The target was a Fur family transcriptional regulator (ferric uptake regulator) from Actinomycetes. The site addressed by the 83-residue minibinder combined a partly nonpolar helical surface with an arginine-bearing loop and an acidic loop. All structures were modelled, and every effect on binding described here came from calculation rather than measurement.

Target sequence: MIEQPSTPAAPASSASSRSTPAPVRQRSTPQKAAVNRVLDELPDFVSAQDLFQLLRERGEKVSLATVYRTLQQQVEDGTVDMLTPDDGEARYRRCAVEEHHHHLVCRRCGSTVEILAPTVESWAAQTAAEHGYTSVEHTVEIYGLCPACSAESAASPDSAASDHA

Starting binder sequence: SFYSRMSRRERRRLQRILLEIAEALLERARRKAEETGDEEDEEEFEFFEKDYEKLKRLAREDPRRFFREMRILLEMLIDFLQN

Modelled complex:
Amino acid sequence: MIEQPSTPAAPASSASSRSTPAPVRQRSTPQKAAVNRVLDELPDFVSAQDLFQLLRERGEKVSLATVYRTLQQQVEDGTVDMLTPDDGEARYRRCAVEEHHHHLVCRRCGSTVEILAPTVESWAAQTAAEHGYTSVEHTVEIYGLCPACSAESAASPDSAASDHA
Amino acid sequence: SFYSRMSRRERRRLQRILLEIAEALLERARRKAEETGDEEDEEEFEFFEKDYEKLKRLAREDPRRFFREMRILLEMLIDFLQN
Repeated sequence: MIEQPSTPAAPASSASSRSTPAPVRQRSTPQKAAVNRVLDELPDFVSAQDLFQLLRERGEKVSLATVYRTLQQQVEDGTVDMLTPDDGEARYRRCAVEEHHHHLVCRRCGSTVEILAPTVESWAAQTAAEHGYTSVEHTVEIYGLCPACSAESAASPDSAASDHA
Repeated sequence: SFYSRMSRRERRRLQRILLEIAEALLERARRKAEETGDEEDEEEFEFFEKDYEKLKRLAREDPRRFFREMRILLEMLIDFLQN
């Protein structure tokens, strides 16, 4: 029988809360992983608040601030696409690293059409090279109203006019 | 959008009220981060503070963006203070 010395002093020394919680393991790392797992499953653009609600529904213990920080960092890294409509919340989607897709997005309902623009790809690459830039990234997003939302907007022009009243 | 129906005077009054609420919540968040001494809480407080400073500039420059982003900040602060 191997006797381990009891540690009777450990539980009695809980005097300072600052000392006790000081061992910071990267607690945001599991939260970031959870955000990425859920984001990777979603086919359409999602707001940070909707993503947060989905995470909570799955029992993930994440802060809303971590959701926003994770998305913002990955937009900067180029692994998440972001759409910012005039009237709505920013929305995010996992970017396929191997594919550069341009999007035509309804700013009202989020309906998305993927478009391929090889000419834009060539122009961006050549323009950057002419100025000596390397490791170039670009995004092109076109915002408008899909046919259904456009028909609704035309039937209700007063909603735009009431913005002035 | 609710905010698009407001007069300029009503909009500025609402902006001031929201900024005062955000400042009060930020002060509570600062105290919580100091009391816990938790490095992650301090990082989150710094994130809120930077976001608040950006919002003060947006109040005049881009009112629609101000209201959108202010709602987000307030929700993050409330979430932080509840946990």

In the starting model, binder helix 3 placed Ile72 against target Tyr68, and Met76 against target Leu64, Ala65 and Tyr68. On the same helix, Glu75 hydrogen-bonded to target Gln49, Asp79 bonded to the backbone of target Leu64, and Arg68 and Arg71 reached the acidic loop. Binder Asp38 and Glu40 paired with target Arg27, while Glu44, Phe47 and Phe48 of helix 2 met target Ser63, Arg69 and Ala65, respectively. Each variant was made from, and compared with, the best binder so far, termed the template.

The change p.Arg64Glu left predicted affinity about the same. Binder Arg64, in helix 3, had only grazed target Asp87, and the glutamate made no lasting contact. So marginal an interaction probably offered little to lose, even on charge reversal, and the starting design remained the template.

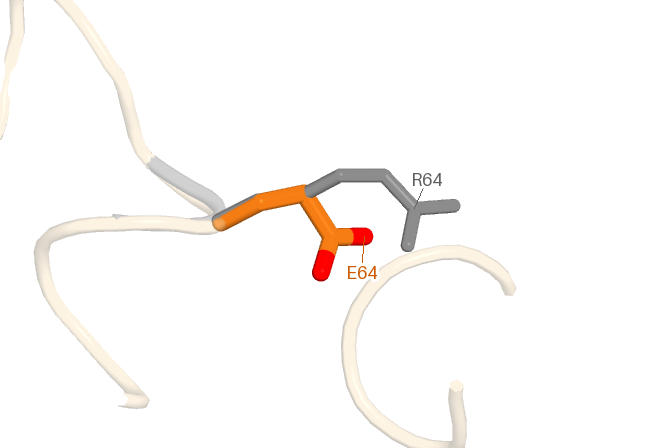
The p.Arg64Glu site is shown with the old binder laid onto the new pose, the old side chain gray and the new one orange; target residues, blue in close-ups, are too distant to be drawn. Throughout, dashed lines are the polar contacts of just the one model drawn; the discussion ignores those that don't recur across predictions.

Predicted affinity was also essentially unaltered by p.Arg68Met, which was not kept. The helix 3 arginine had hydrogen-bonded to the backbone of target Asp86 and rested against Glu89. In a shifted pose, methionine lay against target Gly88 and Glu89, suggesting that the hydrogen bond was dispensable when a long side chain could still pack along this loop.

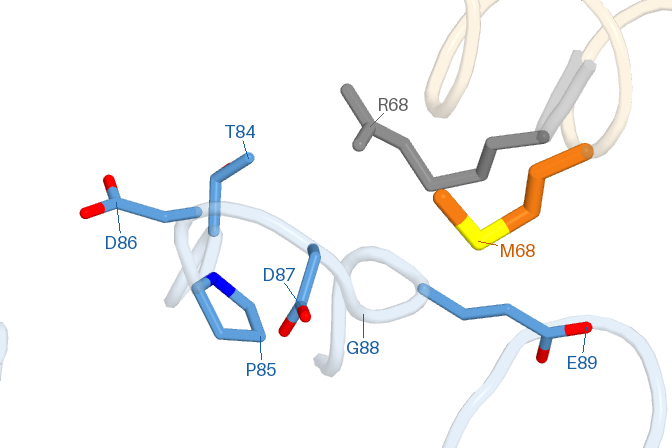
The p.Arg68Met change is shown beside target residues Thr84 to Glu89.

Variant p.Glu44Leu/p.Met76Leu/p.Asp79Tyr had much lower predicted affinity. In the template, binder Glu44 bonded to target Ser63, Met76 covered target Leu64, Ala65 and Tyr68, and Asp79 bonded to the Leu64 backbone. The variant could not be placed reliably, so its contacts were unknown. Removing two carboxylates or replacing flexible methionine with branched leucine could each have harmed the fit.

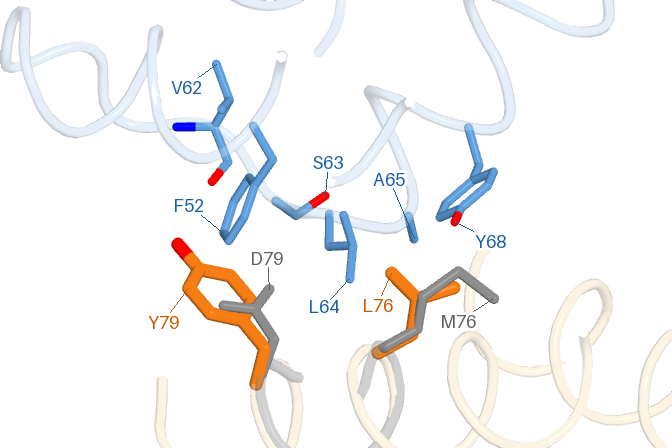
The p.Met76Leu and p.Asp79Tyr changes are overlaid on the template pose with target Phe52, Val62, Ser63, Leu64, Ala65 and Tyr68.

With p.Thr36Trp/p.Arg68Gln/p.Asp79Tyr, predicted affinity was again far lower. Binder Thr36, in helix 1, had no stable partner, whereas Arg68 and Asp79 had bonded to the target backbone at Asp86 and Leu64. No dependable binding mode emerged. The tyrosine shared with the preceding variant cast suspicion on position 79 without isolating it.

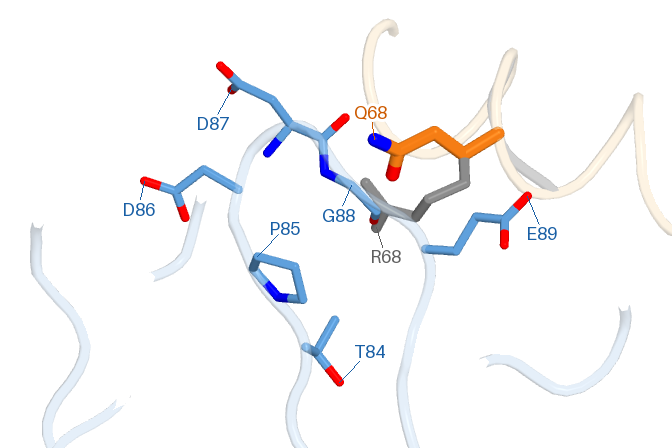
The p.Arg68Gln change is overlaid on the template pose beside target Thr84 to Glu89.

The combination p.Ser4Asp/p.Asp38Tyr/p.Arg71Lys made little difference to predicted affinity and was not adopted. Binder loop position 4 had no steady contact in either form. As the pose moved, Tyr38 merely brushed target Val24 in place of the aspartate's salt bridge to Arg27, and Lys71 did not keep the arginine's bridge to target Glu89. Neither ion pair appeared essential, perhaps because water competes well for such charges.

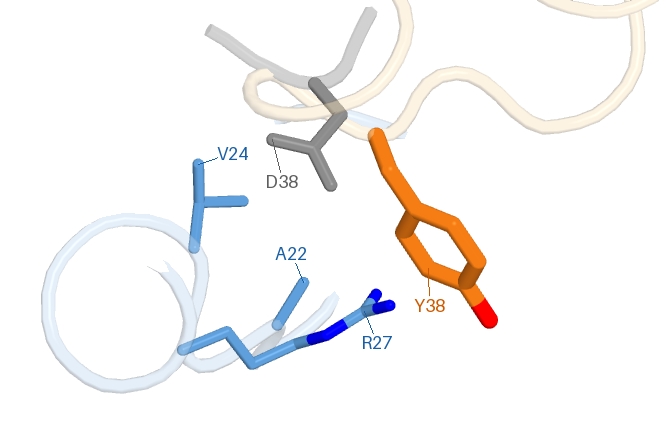
The p.Asp38Tyr change is shown with target Ala22, Val24 and Arg27.

Much lower predicted affinity followed p.Thr36Trp/p.Asp38Tyr/p.Asp79Ser. The changes removed the binder aspartates that engaged target Arg27 and Leu64, and the resulting placement was uncertain. Because Tyr38 had been tolerated and Thr36 had no steady contact, Ser79 seemed the likeliest cause: serine is polar, but short and uncharged. An effect of Trp36 could not be excluded.

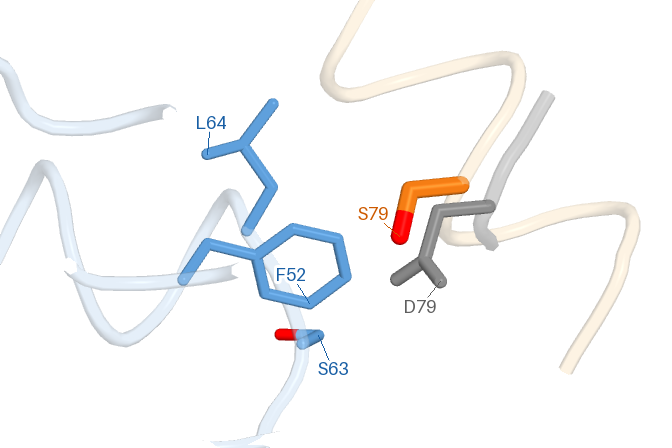
The p.Asp79Ser change is shown with target Phe52, Ser63 and Leu64.

On its own, p.Asp79Ile made predicted affinity far lower. Binder Asp79 had both packed against target Leu64 and hydrogen-bonded to its backbone, and no credible pose was found with isoleucine. A hydrocarbon side chain can pack but cannot accept a hydrogen bond from a backbone amide, so this isolated change pointed to the carboxylate as the important feature.

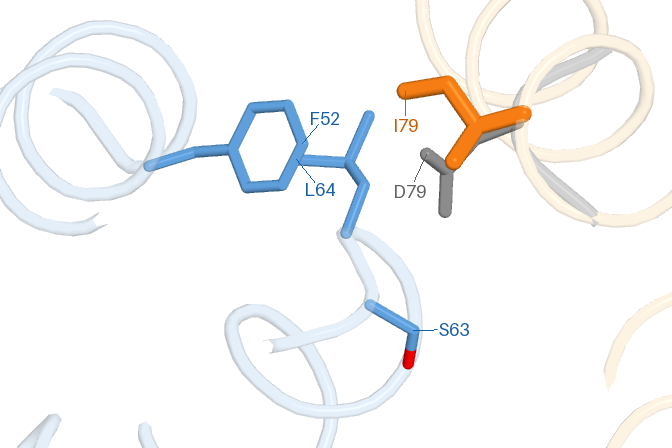
The p.Asp79Ile change is overlaid on the template pose with target Phe52, Ser63 and Leu64.

Variant p.Ser4Arg roughly matched the template in predicted affinity and was set aside. Neither serine nor arginine engaged the target consistently from this binder loop, in keeping with the earlier tolerance of aspartate there.

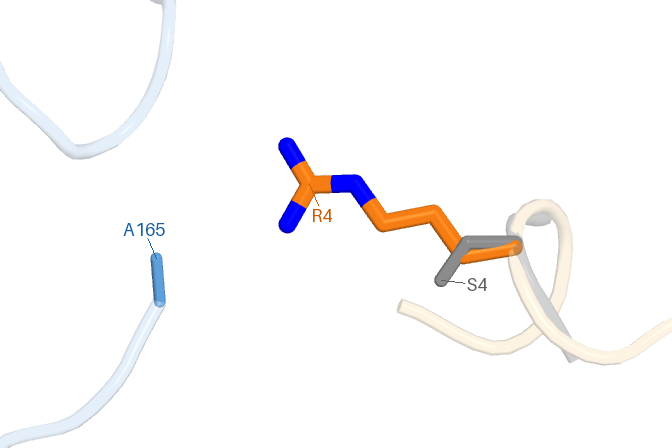
The p.Ser4Arg change is shown with target Ala165, the old binder laid onto the new pose.

Predicted affinity was much lower for p.Met76Asn. Binder Met76 had spanned target Leu64, Ala65 and Tyr68, whereas the asparagine variant had no well-defined pose. A short, polar amide is costly to bury and probably could not reproduce the fit of methionine over this nonpolar patch. The earlier variant containing Leu76 left open whether another hydrophobic residue would serve, since it had also lost Asp79.

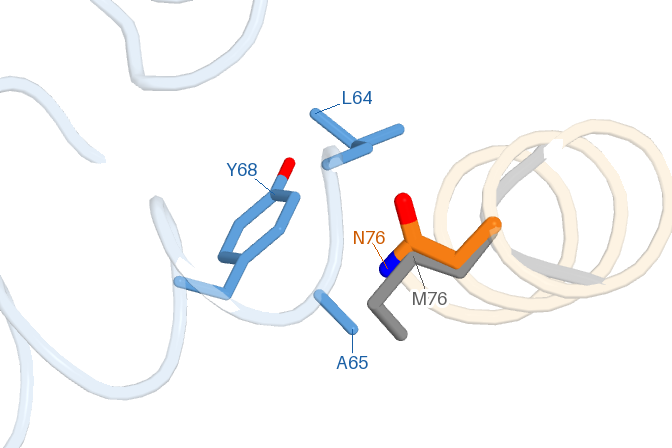
The p.Met76Asn change is overlaid on the template pose with target Leu64, Ala65 and Tyr68.

Variant p.Glu39Lys/p.Glu40Arg/p.Met76Trp likewise gave far lower predicted affinity. In helix 2, binder Glu39 had only skimmed target Val24, but Glu40 had formed a salt bridge with target Arg27 and a hydrogen bond to the Ser28 backbone. The new positive charges may have repelled the basic loop, or tryptophan may have been too bulky for the patch that methionine covered. These causes could not be separated, and no trustworthy pose was available.

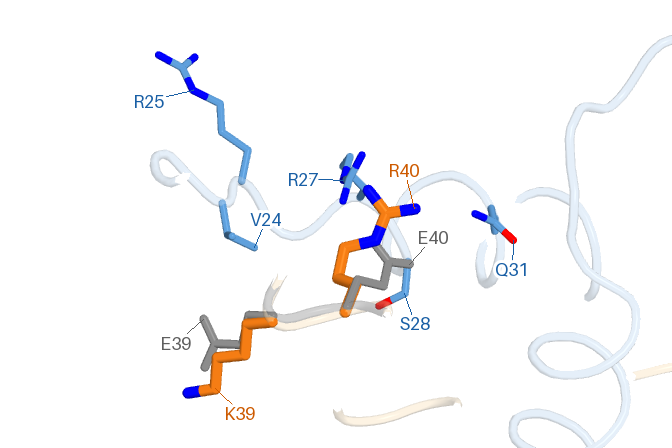
The p.Glu40Arg and p.Glu39Lys changes are overlaid on the template pose with target Val24, Arg25, Arg27, Ser28 and Gln31.

For p.Asp38Tyr/p.Glu43Arg/p.Arg68Lys, predicted affinity was lower. The bridge from binder position 38 to target Arg27 disappeared, and Lys68 made only glancing contact with target Asp86 and Gly88. The shifted pose did add a salt bridge between binder Glu44 and target Arg69. Position 43 had no steady contact before or after, although an arginine there might have weakened attraction to the basic part of the site.

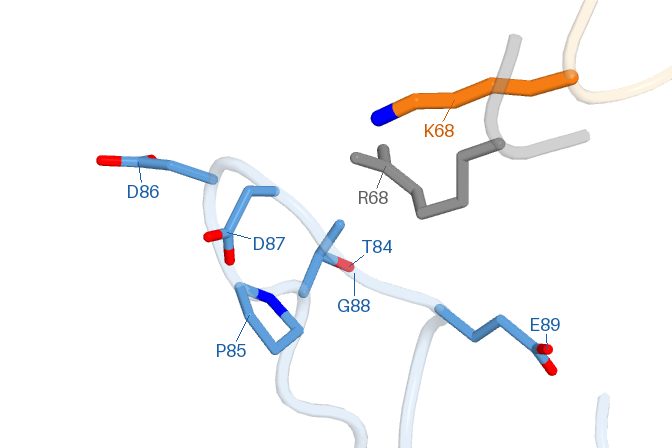
The p.Arg68Lys change is shown beside target Thr84 to Glu89.

The changes p.Thr36Trp/p.Asp38Ile/p.Phe47Tyr yielded comparable predicted affinity, so the starting design stayed as the template. Binder Trp36 and Ile38 both lay against target Pro23, the Asp38 salt bridge was lost, and Tyr47 packed against target Arg69 as phenylalanine had. In the altered pose, binder Glu44 left target Ser63 and joined binder Asp51 in pairing with Arg69, while binder Glu75 gained a hydrogen bond to target Tyr68. Gains and losses may have cancelled.

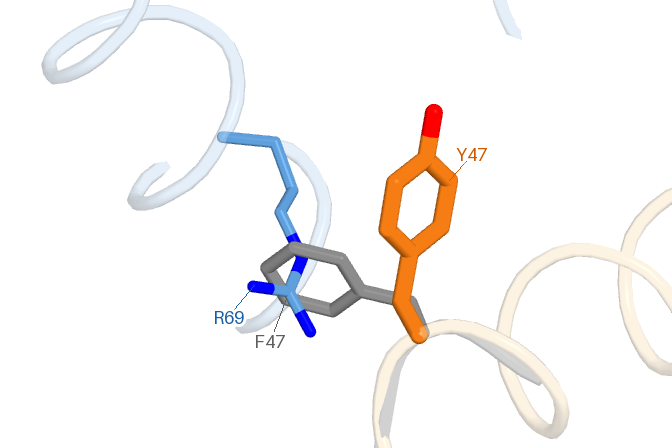
The p.Phe47Tyr change is shown with target Arg69, the old binder laid onto the new pose.

Predicted affinity was higher with p.Ile72Ala, and this variant became the template. Both side chains packed from helix 3 against target Tyr68, but the pose shifted with alanine. The unchanged partner did not explain the gain; plausibly, a methyl group let the helix settle against the ring more comfortably than branched isoleucine had.

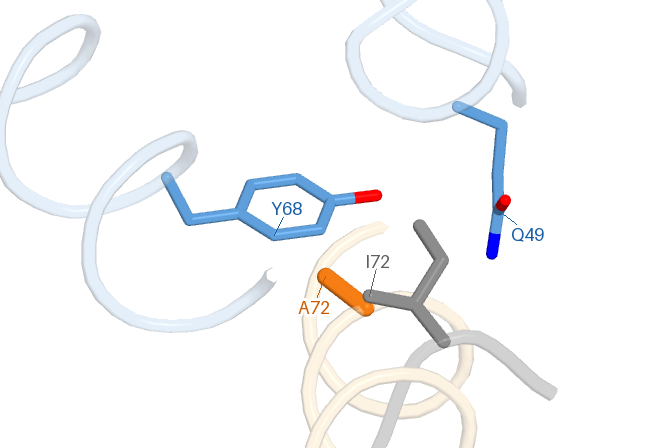
The p.Ile72Ala change is shown with target Gln49 and Tyr68.

On the Ala72 template, p.Glu42Ala/p.Phe47Arg/p.Asp79Glu left predicted affinity about level and was not carried forward. Binder Glu79 preserved the packing and backbone hydrogen bond at target Leu64 and also reached Phe52, supporting the inference that this position needed a carboxylate. Binder Arg47 still lay against target Arg69 despite their like charges, and position 42 made no steady contact. As the pose moved, binder Glu44 gave up target Ser63, and both it and binder Asp51 paired with Arg69, possibly offsetting the repulsion.

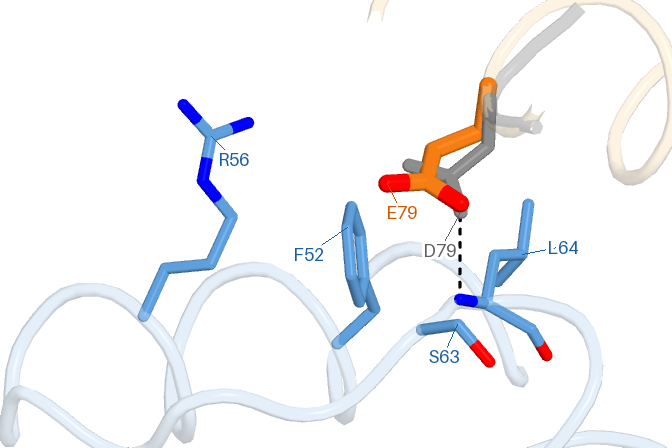
The p.Asp79Glu change is shown with target Phe52, Arg56, Ser63 and Leu64.

Variant p.Phe2Trp/p.Ser4Asp/p.Glu44Asp had higher predicted affinity and replaced the template. Binder positions 2 and 4 had no stable target contact before or after. Where Glu44 had bonded to target Ser63, the shorter Asp44 formed salt bridges with target Arg25 and Arg69 while still packing against Ala65. The pose shifted, restoring the bond from binder Glu40 to the target Ser28 backbone and bringing binder Glu43 against target Arg69 and binder Phe47 against target Tyr68. A better-placed negative charge was a plausible explanation, but none of the three changes was tested alone.

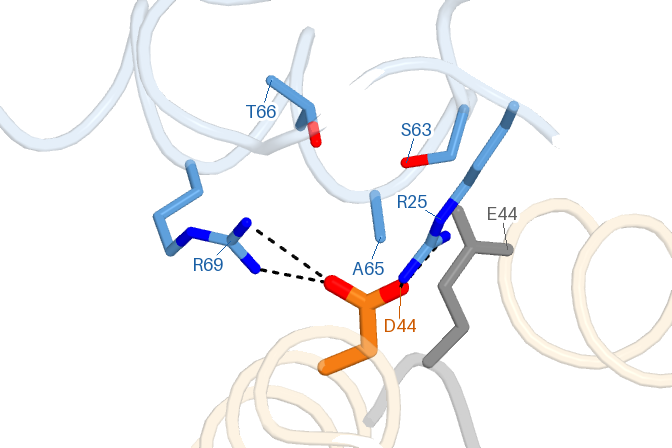
The p.Glu44Asp change is shown with target Arg25, Ser63, Ala65, Thr66 and Arg69.

The best design overall was p.Phe2Trp/p.Ser4Asp/p.Glu44Asp/p.Ile72Ala, whose interface was modelled with confidence and whose predicted affinity was much higher than that of the starting binder.

Final binder sequence: SWYDRMSRRERRRLQRILLEIAEALLERARRKAEETGDEEDEEDFEFFEKDYEKLKRLAREDPRRFFREMRALLEMLIDFLQN

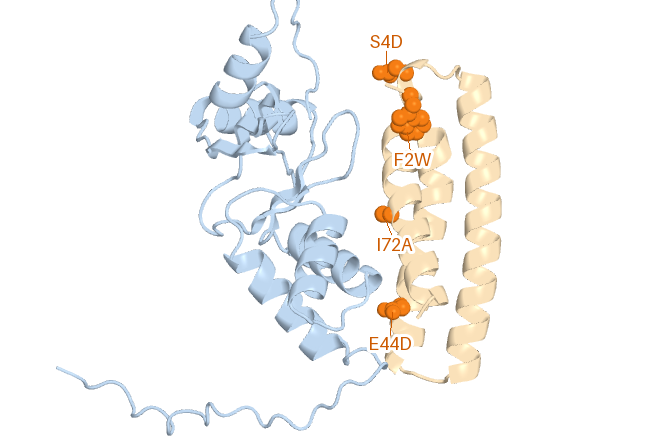
The whole final complex is shown with the target pale blue, the binder pale orange and side chains differing from the start as orange spheres.

Taken together, the predictions favored a binder whose helix 3 offered methionine at 76 to target Leu64, Ala65 and Tyr68, a carboxylate at 79 to the Leu64 backbone, and a small alanine at 72 to Tyr68. They also favored an acidic helix 2: in the final model, Glu40 lay along the basic loop, Glu43 paired with target Lys32 and Arg69, and Asp44 bridged target Arg25 and Arg69. Binder Phe48 and Glu75 kept their contacts but were never varied, while positions 4, 38, 47, 64, 68 and 71 each tolerated some replacement. The predictions argued most directly against losing the carboxylate at 79 or placing a short polar residue at 76 and, on evidence from combined changes only, against positive charge at 39, 40 and 43 or added bulk at 76.